Designing a minibinder against macrophage migration inhibitory factor

The target is macrophage migration inhibitory factor (MIF) from Eubacteriales.

Target sequence: MPYICVNLTKKLSDQQKDAIKSGLGEKISLIPGKSEKALMVDFSEGHTMYFAGEKRDLAFVDVRCYKTAEFENKKAFTEAVFELMEKETGLTADDVYLSWGEYDTWGTKGSMK

Starting binder sequence: GMSRPQLQARLDEVRRRFVRTLVNENTGLGSGFIQRFNAIMALPDLAERVREAERSAEDLQRAAAAERAAQ

Here is the predicted structure of the unmutated complex.
Amino acid sequence: MPYICVNLTKKLSDQQKDAIKSGLGEKISLIPGKSEKALMVDFSEGHTMYFAGEKRDLAFVDVRCYKTAEFENKKAFTEAVFELMEKETGLTADDVYLSWGEYDTWGTKGSMK
Amino acid sequence: GMSRPQLQARLDEVRRRFVRTLVNENTGLGSGFIQRFNAIMALPDLAERVREAERSAEDLQRAAAAERAAQ
Repeated sequence: MPYICVNLTKKLSDQQKDAIKSGLGEKISLIPGKSEKALMVDFSEGHTMYFAGEKRDLAFVDVRCYKTAEFENKKAFTEAVFELMEKETGLTADDVYLSWGEYDTWGTKGSMK
Repeated sequence: GMSRPQLQARLDEVRRRFVRTLVNENTGLGSGFIQRFNAIMALPDLAERVREAERSAEDLQRAAAAERAAQ
């Protein structure tokens, strides 16, 4: 049960958002036991962002998952996200950070796992 | 043979190539290759993991090229 929020300065077209959502959905299976069926994708755009004290066009991809995954699989998915972001937004690897949050509990279907 | 750091560096290179092809070549073949990649990453022997990862990345690139040629 992953949640991914794409936070960025740029405003994206609906086509760009759909492409990123589809790419994330296709690639989340690089994490064993995860699939698009339980994936939530969120976009938060139009932000003011600074890196190293300078205002730039940037993105932060916030990946939150129920339970842990193997590092090599997380690395592969992370690299896929960097490639996908560059393909669909033009932001290069120098413009994007990504973090993994892994949680022992997850609220779902009106209760908790 | 290769040292453990050399093997890891090779694996990193192969993974990047595999992922780049998955995202950028639009092959429609991704789910099968992803399942194979996940099985390879579960191999306990690093040298075997690298060999299998190289073969998988090459097969994906070949499949993507065949898809383009077939239109």

Nothing here rests on measurement: every structure and every effect on binding is a prediction.

The first candidate makes two changes in the binder, N24R and G30S. Modelled in complex with the target, it is seemingly a stronger binder than the starting design. In the binder's first helix, N24 hydrogen-bonds to target E83. The longer, positively charged arginine forms salt bridges with target E83 and E86 and lies against K87. In the second helix, serine rests against target E26, where glycine had no steady contact. Matching a positive charge to an acidic patch is a plausible source of the gain, though either change could contribute. Both are kept, and this design becomes the incumbent, the best so far.

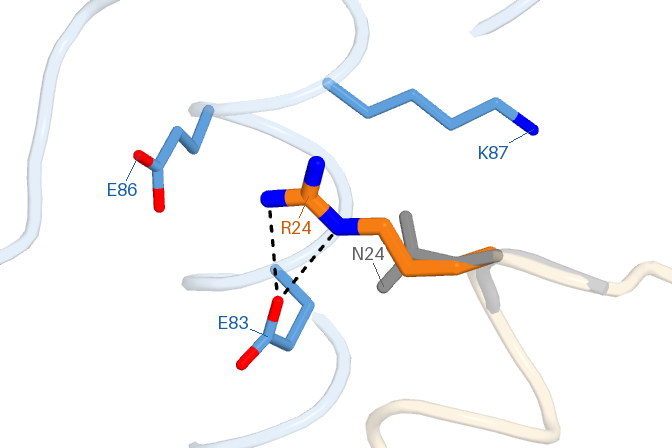
N24R beside target E83, E86 and K87, with the old side chain in gray, the new one in orange and target residues in blue. Dashes in these pictures mark polar contacts in a single prediction; the discussion ignores those that don't recur across predictions.

R15G with F37I, compared with the incumbent, is predicted to reduce affinity greatly. Binder R15, in the first helix, forms salt bridges with target E72 and E79 and lies along K75 and A76, despite sharing the lysine's charge. Binder F37, in the second helix, covers target L30 and A76. Glycine removes a side chain and tends to destabilize helices, while isoleucine lacks the broad aromatic face. The variant cannot be placed reliably on the target, so its new contacts are unknown.

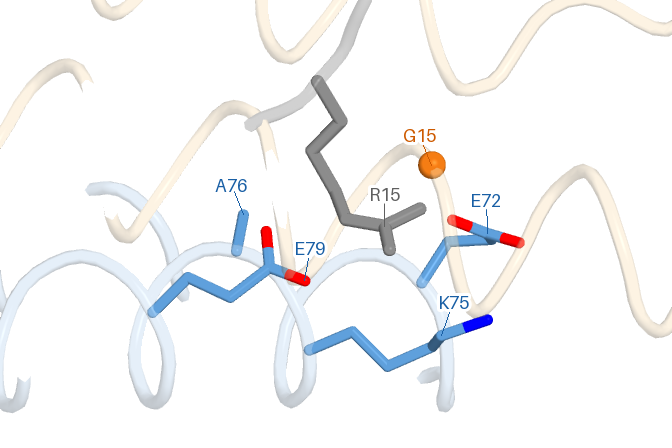
R15G, overlaid on the incumbent's pose, with target E72, K75, A76 and E79.

I'd call R15K with I34R a heavy loser for predicted binding. Lysine keeps the charge at binder position 15, but its shorter side chain may not span target E72 and E79 as arginine does. Binder I34, in the second helix, sits against target S29 and L30, and arginine brings a charge to that leucine contact. No dependable binding arrangement emerges, and either change could be responsible.

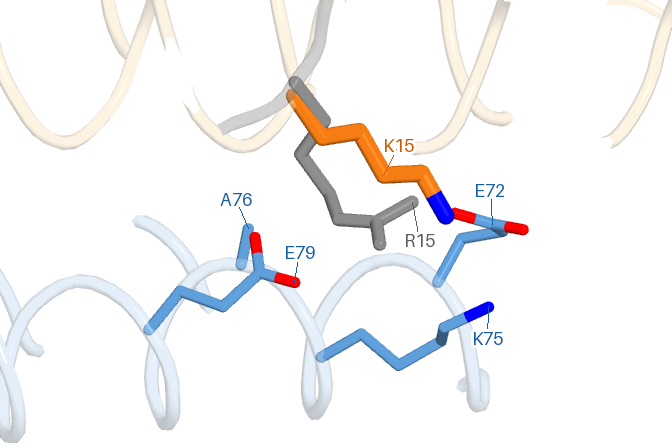
R15K, overlaid on the incumbent's pose, with target E72, K75, A76 and E79.

The Q8H and V23I variant is, in the model, seemingly a much weaker binder. Both positions lie in the binder's first helix. Q8 hydrogen-bonds to target E72, which a more rigid histidine may not reach. V23 nestles among target A80, E83 and L84, with a backbone hydrogen bond to K87, and isoleucine's extra carbon may crowd that space. These remain inferences, since the variant's position on the target is uncertain.

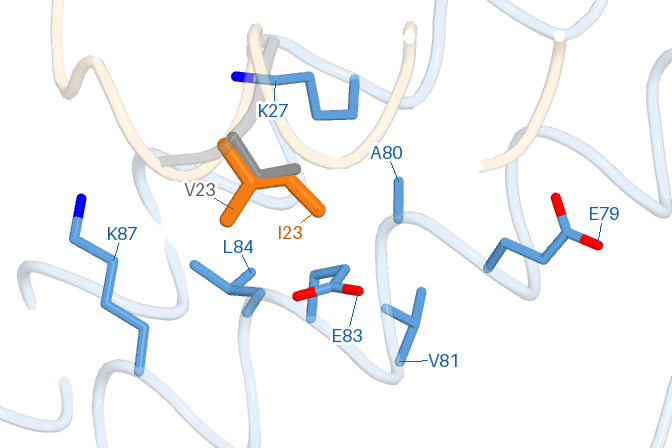
V23I, overlaid on the incumbent's pose, among target residues including A80, E83, L84 and K87.

R15L with V23K is predicted to lower affinity sharply relative to the incumbent. Leucine could preserve some nonpolar contact at binder position 15, but it cannot form salt bridges with target E72 and E79. Lysine at binder position 23 puts a long, charged side chain where valine meets target A80 and L84. Each site probably receives the chemistry better suited to the other, and the model finds no convincing complex.

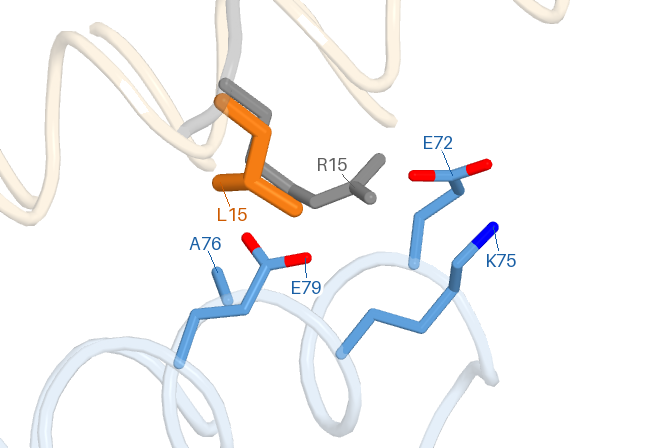
R15L, overlaid on the incumbent's pose, with target E72, K75, A76 and E79.

On the predictions, I'd call R15N with N26E a loser by a wide margin. Asparagine is polar, but it is short and neutral, an unlikely substitute for the arginine between target E72 and E79. Binder N26, in a loop, only grazes the target's E26, and a glutamate there could repel it. How this candidate would sit on the target is unresolved.

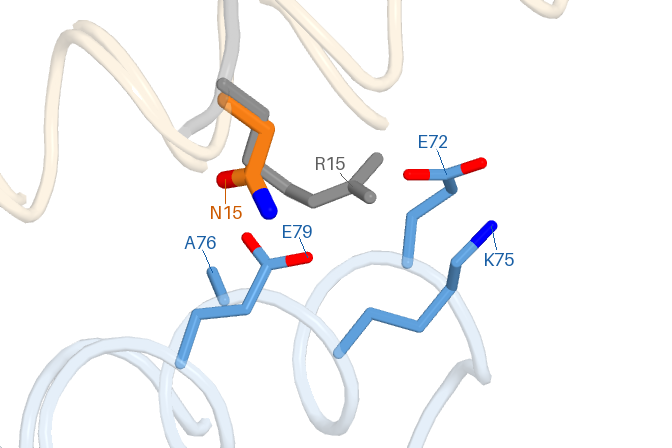
R15N, overlaid on the incumbent's pose, with target E72, K75, A76 and E79.

Modelled with the target, the V23K and N38F variant appears to be a far weaker binder. Binder N38, in the second helix, hydrogen-bonds to target N73 and the backbone of S29 while touching L30 and P32. Phenylalanine is bulkier and its ring can make neither bond. Lysine again replaces the valine beside target A80 and L84, so the two effects cannot be separated, and no reliable pose is found.

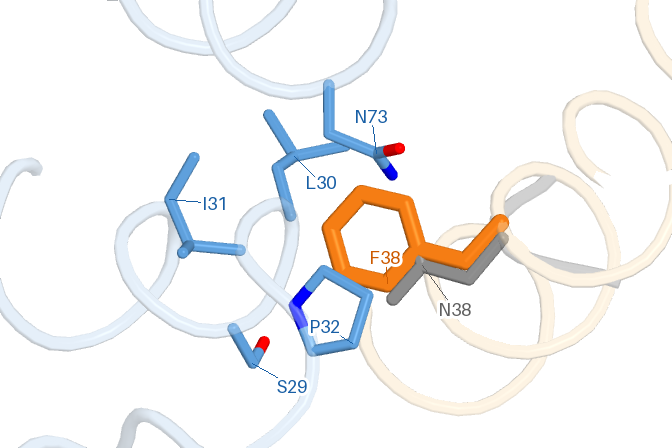
N38F, overlaid on the incumbent's pose, with target S29, L30, I31, P32 and N73.

Q8E with N38W, set against the incumbent, is expected to reduce affinity greatly. Binder E8 loses glutamine's hydrogen bond to target E72 and finds no other steady partner, plausibly because the carboxylates repel. Binder W38 keeps a hydrogen bond to the backbone of target S29 and contact with P32, but loses N73 and L30. Binder R15 also stops lying against target E79. A larger side chain need not fit better, and here the losses extend beyond the changed residues.

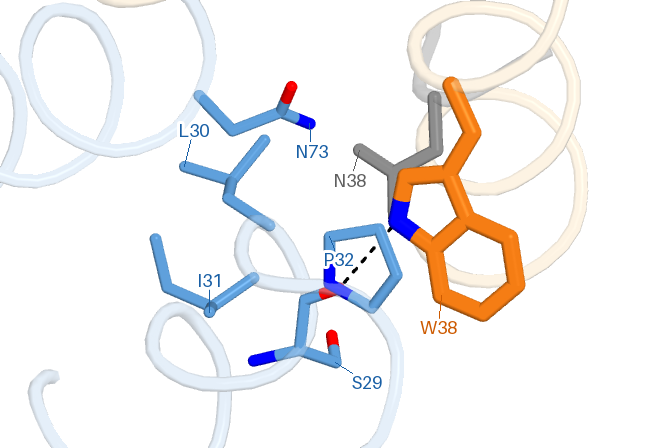
N38W with target S29, L30, I31, P32 and N73.

I'd call R15A with V19R a major loser for computed binding. Alanine gives up the salt bridges from binder position 15 to target E72 and E79. One helical turn along, binder V19 fits against target A76, E79 and A80. An arginine there might in principle reach E79, but the small alanines probably let the helices approach too closely to accommodate it. The model cannot settle on a placement.

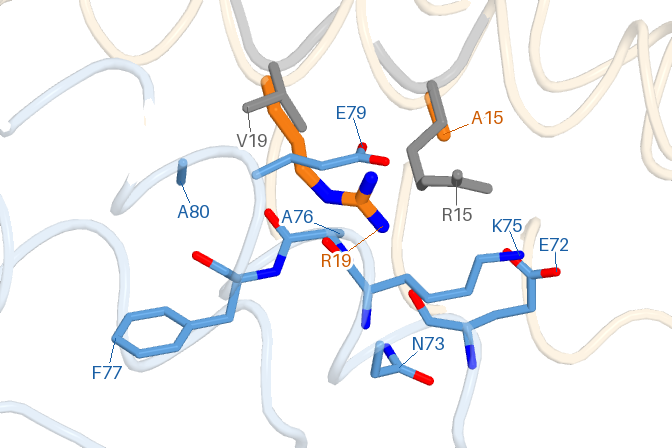
R15A and V19R, overlaid on the incumbent's pose, with target residues including E72, A76, E79 and A80.

The R24G and S30G variant, modelled on the target, is seemingly a much weaker binder. Binder G24 loses the salt bridges to target E83 and E86 and only brushes K87. Binder G30, restored to its starting identity, retains just a faint contact with target E26. Lost charge pairing and more flexible helices could both contribute, so this result does not isolate the arginine.

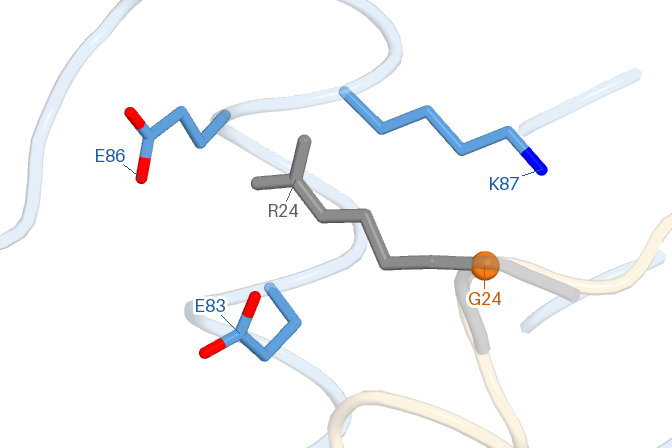
R24G with target E83, E86 and K87.

R24V with M41I, compared with the incumbent, is predicted to cut affinity severely. Binder V24 likewise loses the salt bridges to target E83 and E86 and scarcely reaches K87. In the binder's second helix, I41 lies against target E72 just as methionine did, and I34 gains a contact with target K27. The lost salt bridges are the most visible difference and the likelier cause, although a branched side chain at position 41 may have its own cost.

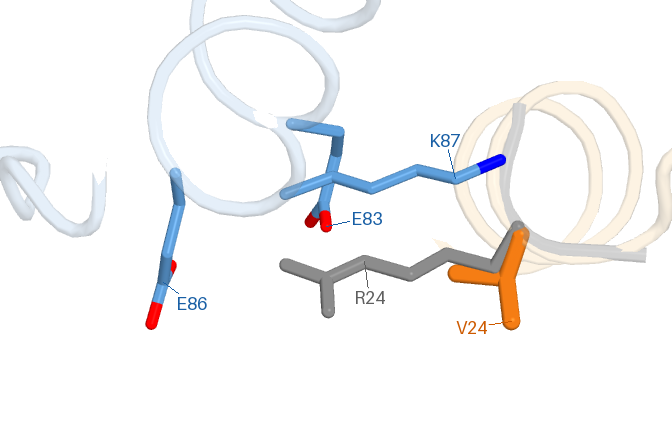
R24V with target E83, E86 and K87.

Going by the model, I'd call D12W with R24K a loser, and a large one. Binder D12, in the first helix, forms a salt bridge with target K75, although it sits near the like charge of E72. Tryptophan removes both the attraction and the repulsion and adds considerable bulk. Lysine keeps the charge at binder position 24 but may bridge target E83 and E86 less well. With no trustworthy pose, we cannot say whether lysine alone would serve.

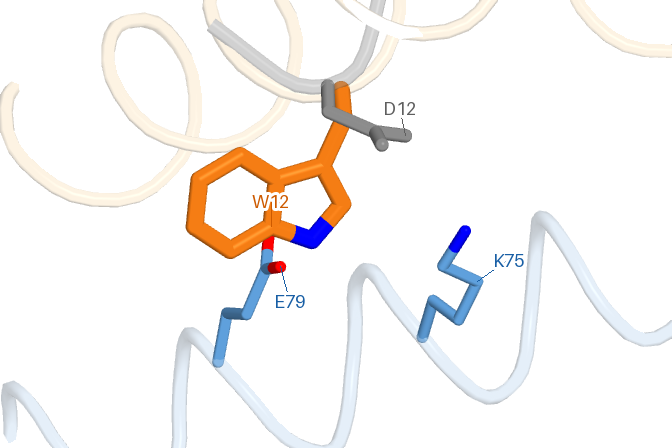
D12W, overlaid on the incumbent's pose, with target K75 and E79.

The modelled L22F and I34Y variant looks like a far weaker binder. Binder L22, in the first helix, lightly touches target K27 and L30, while binder I34 sits against S29 and L30. Two aromatic rings around the same target leucine may overfill the space, but the predicted complex is too uncertain to show a clash.

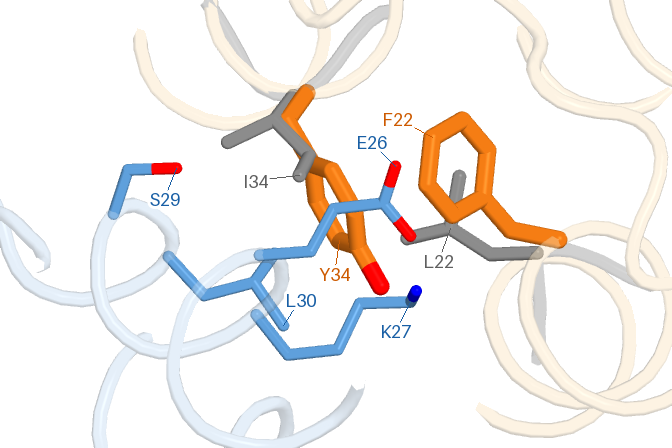
L22F and I34Y, overlaid on the incumbent's pose, with target E26, K27, S29 and L30.

R16Y with I34V is predicted to weaken binding greatly against the incumbent. Binder R16, in the first helix, has only a marginal contact with target E79, yet tyrosine removes a positive charge near an acidic surface. Valine trims a carbon from the binder side chain that meets target S29 and L30. No firm pose results, and these modest contacts do not readily explain so large a loss.

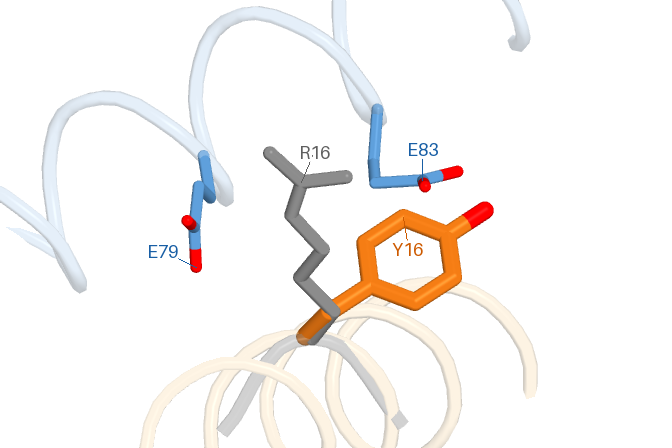
R16Y, overlaid on the incumbent's pose, with target E79 and E83.

I'd call R20I with F37M another heavy loser for predicted binding. Binder R20, in the first helix, lies against target E83 and forms a salt bridge with it, which isoleucine cannot do. Methionine keeps binder position 37 nonpolar, but a flexible chain may cover target L30 and A76 less well than a flat ring. Again the binder cannot be positioned with confidence.

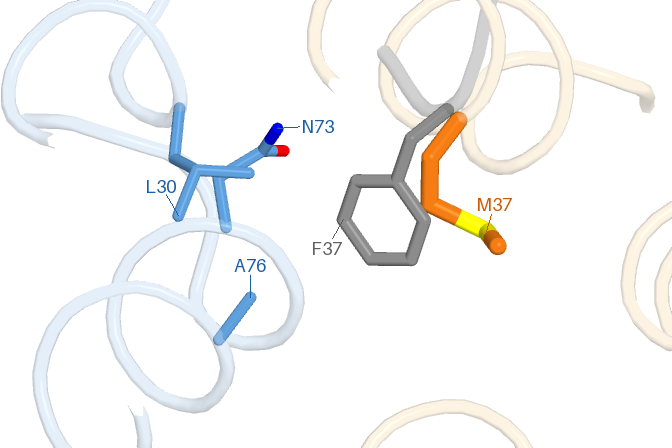
F37M, overlaid on the incumbent's pose, with target L30, N73 and A76.

The P5A and S56L variant, modelled in complex with the target, is seemingly a stronger binder. Neither binder position, 5 in the first helix or 56 in the third, contacts the target steadily before or after, so contacts do not explain the gain. Alanine and leucine generally favor helices more than proline and serine do, and may steady the fold. Both changes pass into the new incumbent.

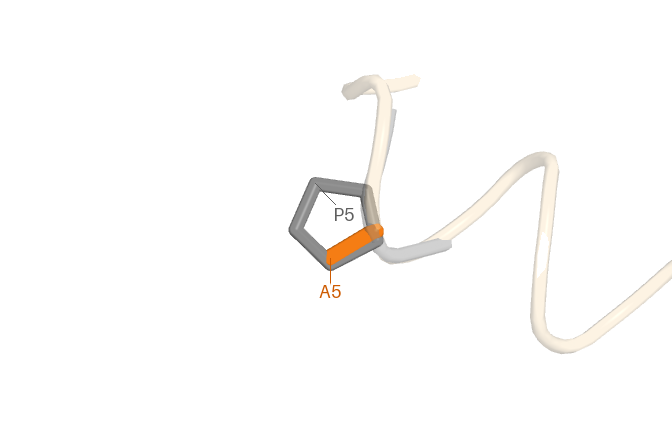
P5A, with no target residue close enough to be drawn.

V14L with R49K, compared with this incumbent, is predicted to reduce affinity. Binder position 14, in the first helix, and position 49, in the third, have no steady target contact with either side chain. The larger leucine might disturb the binder's own packing, but the interface offers no explanation. Neither change is adopted.

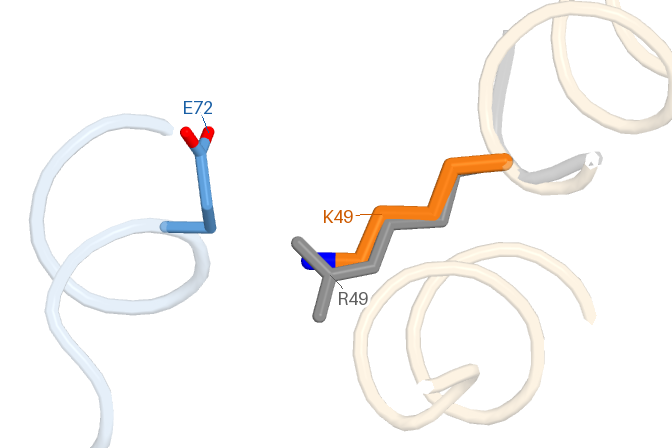
R49K with target E72.

I'd call L29D with R49K a winner for predicted binding. Neither binder position has a steady target contact before or after, so the cause is not visible at the interface. Position 29 lies in a loop, where aspartate may suit a turn or solvent exposure better than leucine. Since R49K appears in both this candidate and the previous one, the contrast points to its partners, while its own effect stays unknown. Both changes join the incumbent.

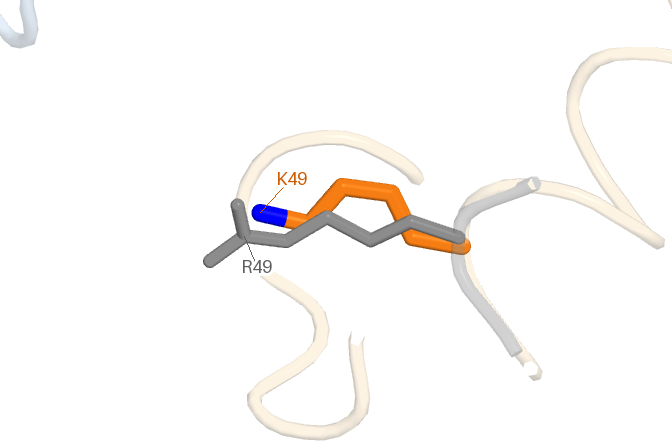
R49K, with no target residue close enough to be drawn.

The V19K and S30D variant is seemingly, in the model, a much weaker binder. Like arginine earlier, lysine puts a long, charged side chain where binder V19 fits against target A76, E79 and A80. Binder S30 no longer has a steady target contact in the incumbent, but aspartate could be repelled by target E26, which the serine once touched. No reliable pose emerges to distinguish these explanations.

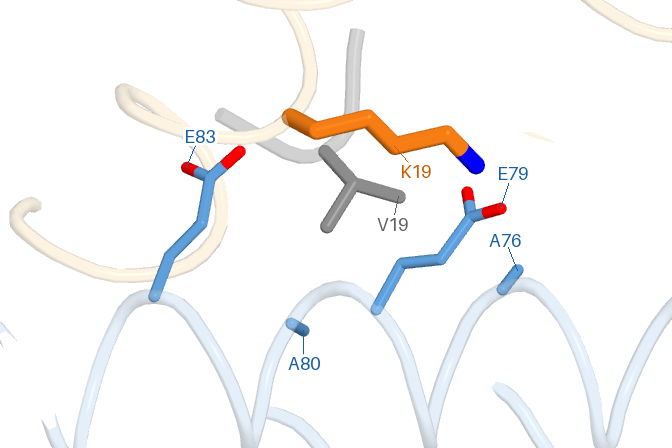
V19K with target A76, E79, A80 and E83.

The best design overall carries P5A, N24R, L29D, G30S, R49K and S56L. It is predicted to bind far better than the starting design, and its interface is modelled with confidence.

Final binder sequence: GMSRAQLQARLDEVRRRFVRTLVRENTGDSSGFIQRFNAIMALPDLAEKVREAERLAEDLQRAAAAERAAQ

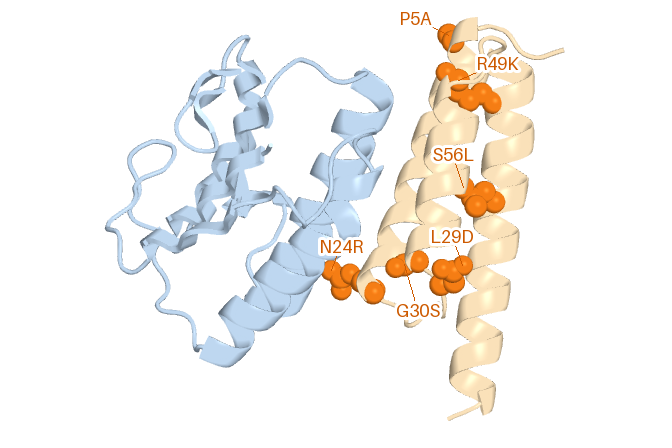
The final complex, with the target in pale blue, the binder in pale orange and side chains that differ from the start as orange spheres.

For this target, the predictions favor a binder helix that lays arginines along an acidic stretch: binder R15 against target E72 and E79, R20 against E83, and R24 against E83 and E86. Between them they favor small nonpolar side chains, with binder V19 against target A76 and A80, and V23 against A80 and L84. Binder Q8 adds a hydrogen bond to target E72, D12 pairs with K75, and L22 rests against K27. From the second helix, binder I34 and F37 cover target L30, M41 meets E72, and the compact, polar N38 hydrogen-bonds to N73 and the backbone of S29.

The predictions disfavor replacing those arginines, putting long charged side chains at binder positions 19 and 23, putting aromatic rings at 38, and resizing 34 or 37. They also suggest caution with new acidic residues near the target's glutamates. Because every change came paired with another, these preferences are inferred from patterns. Finally, the predictions favor keeping this contact surface intact while exploring binder positions away from it, where changes can help or hurt without touching the target.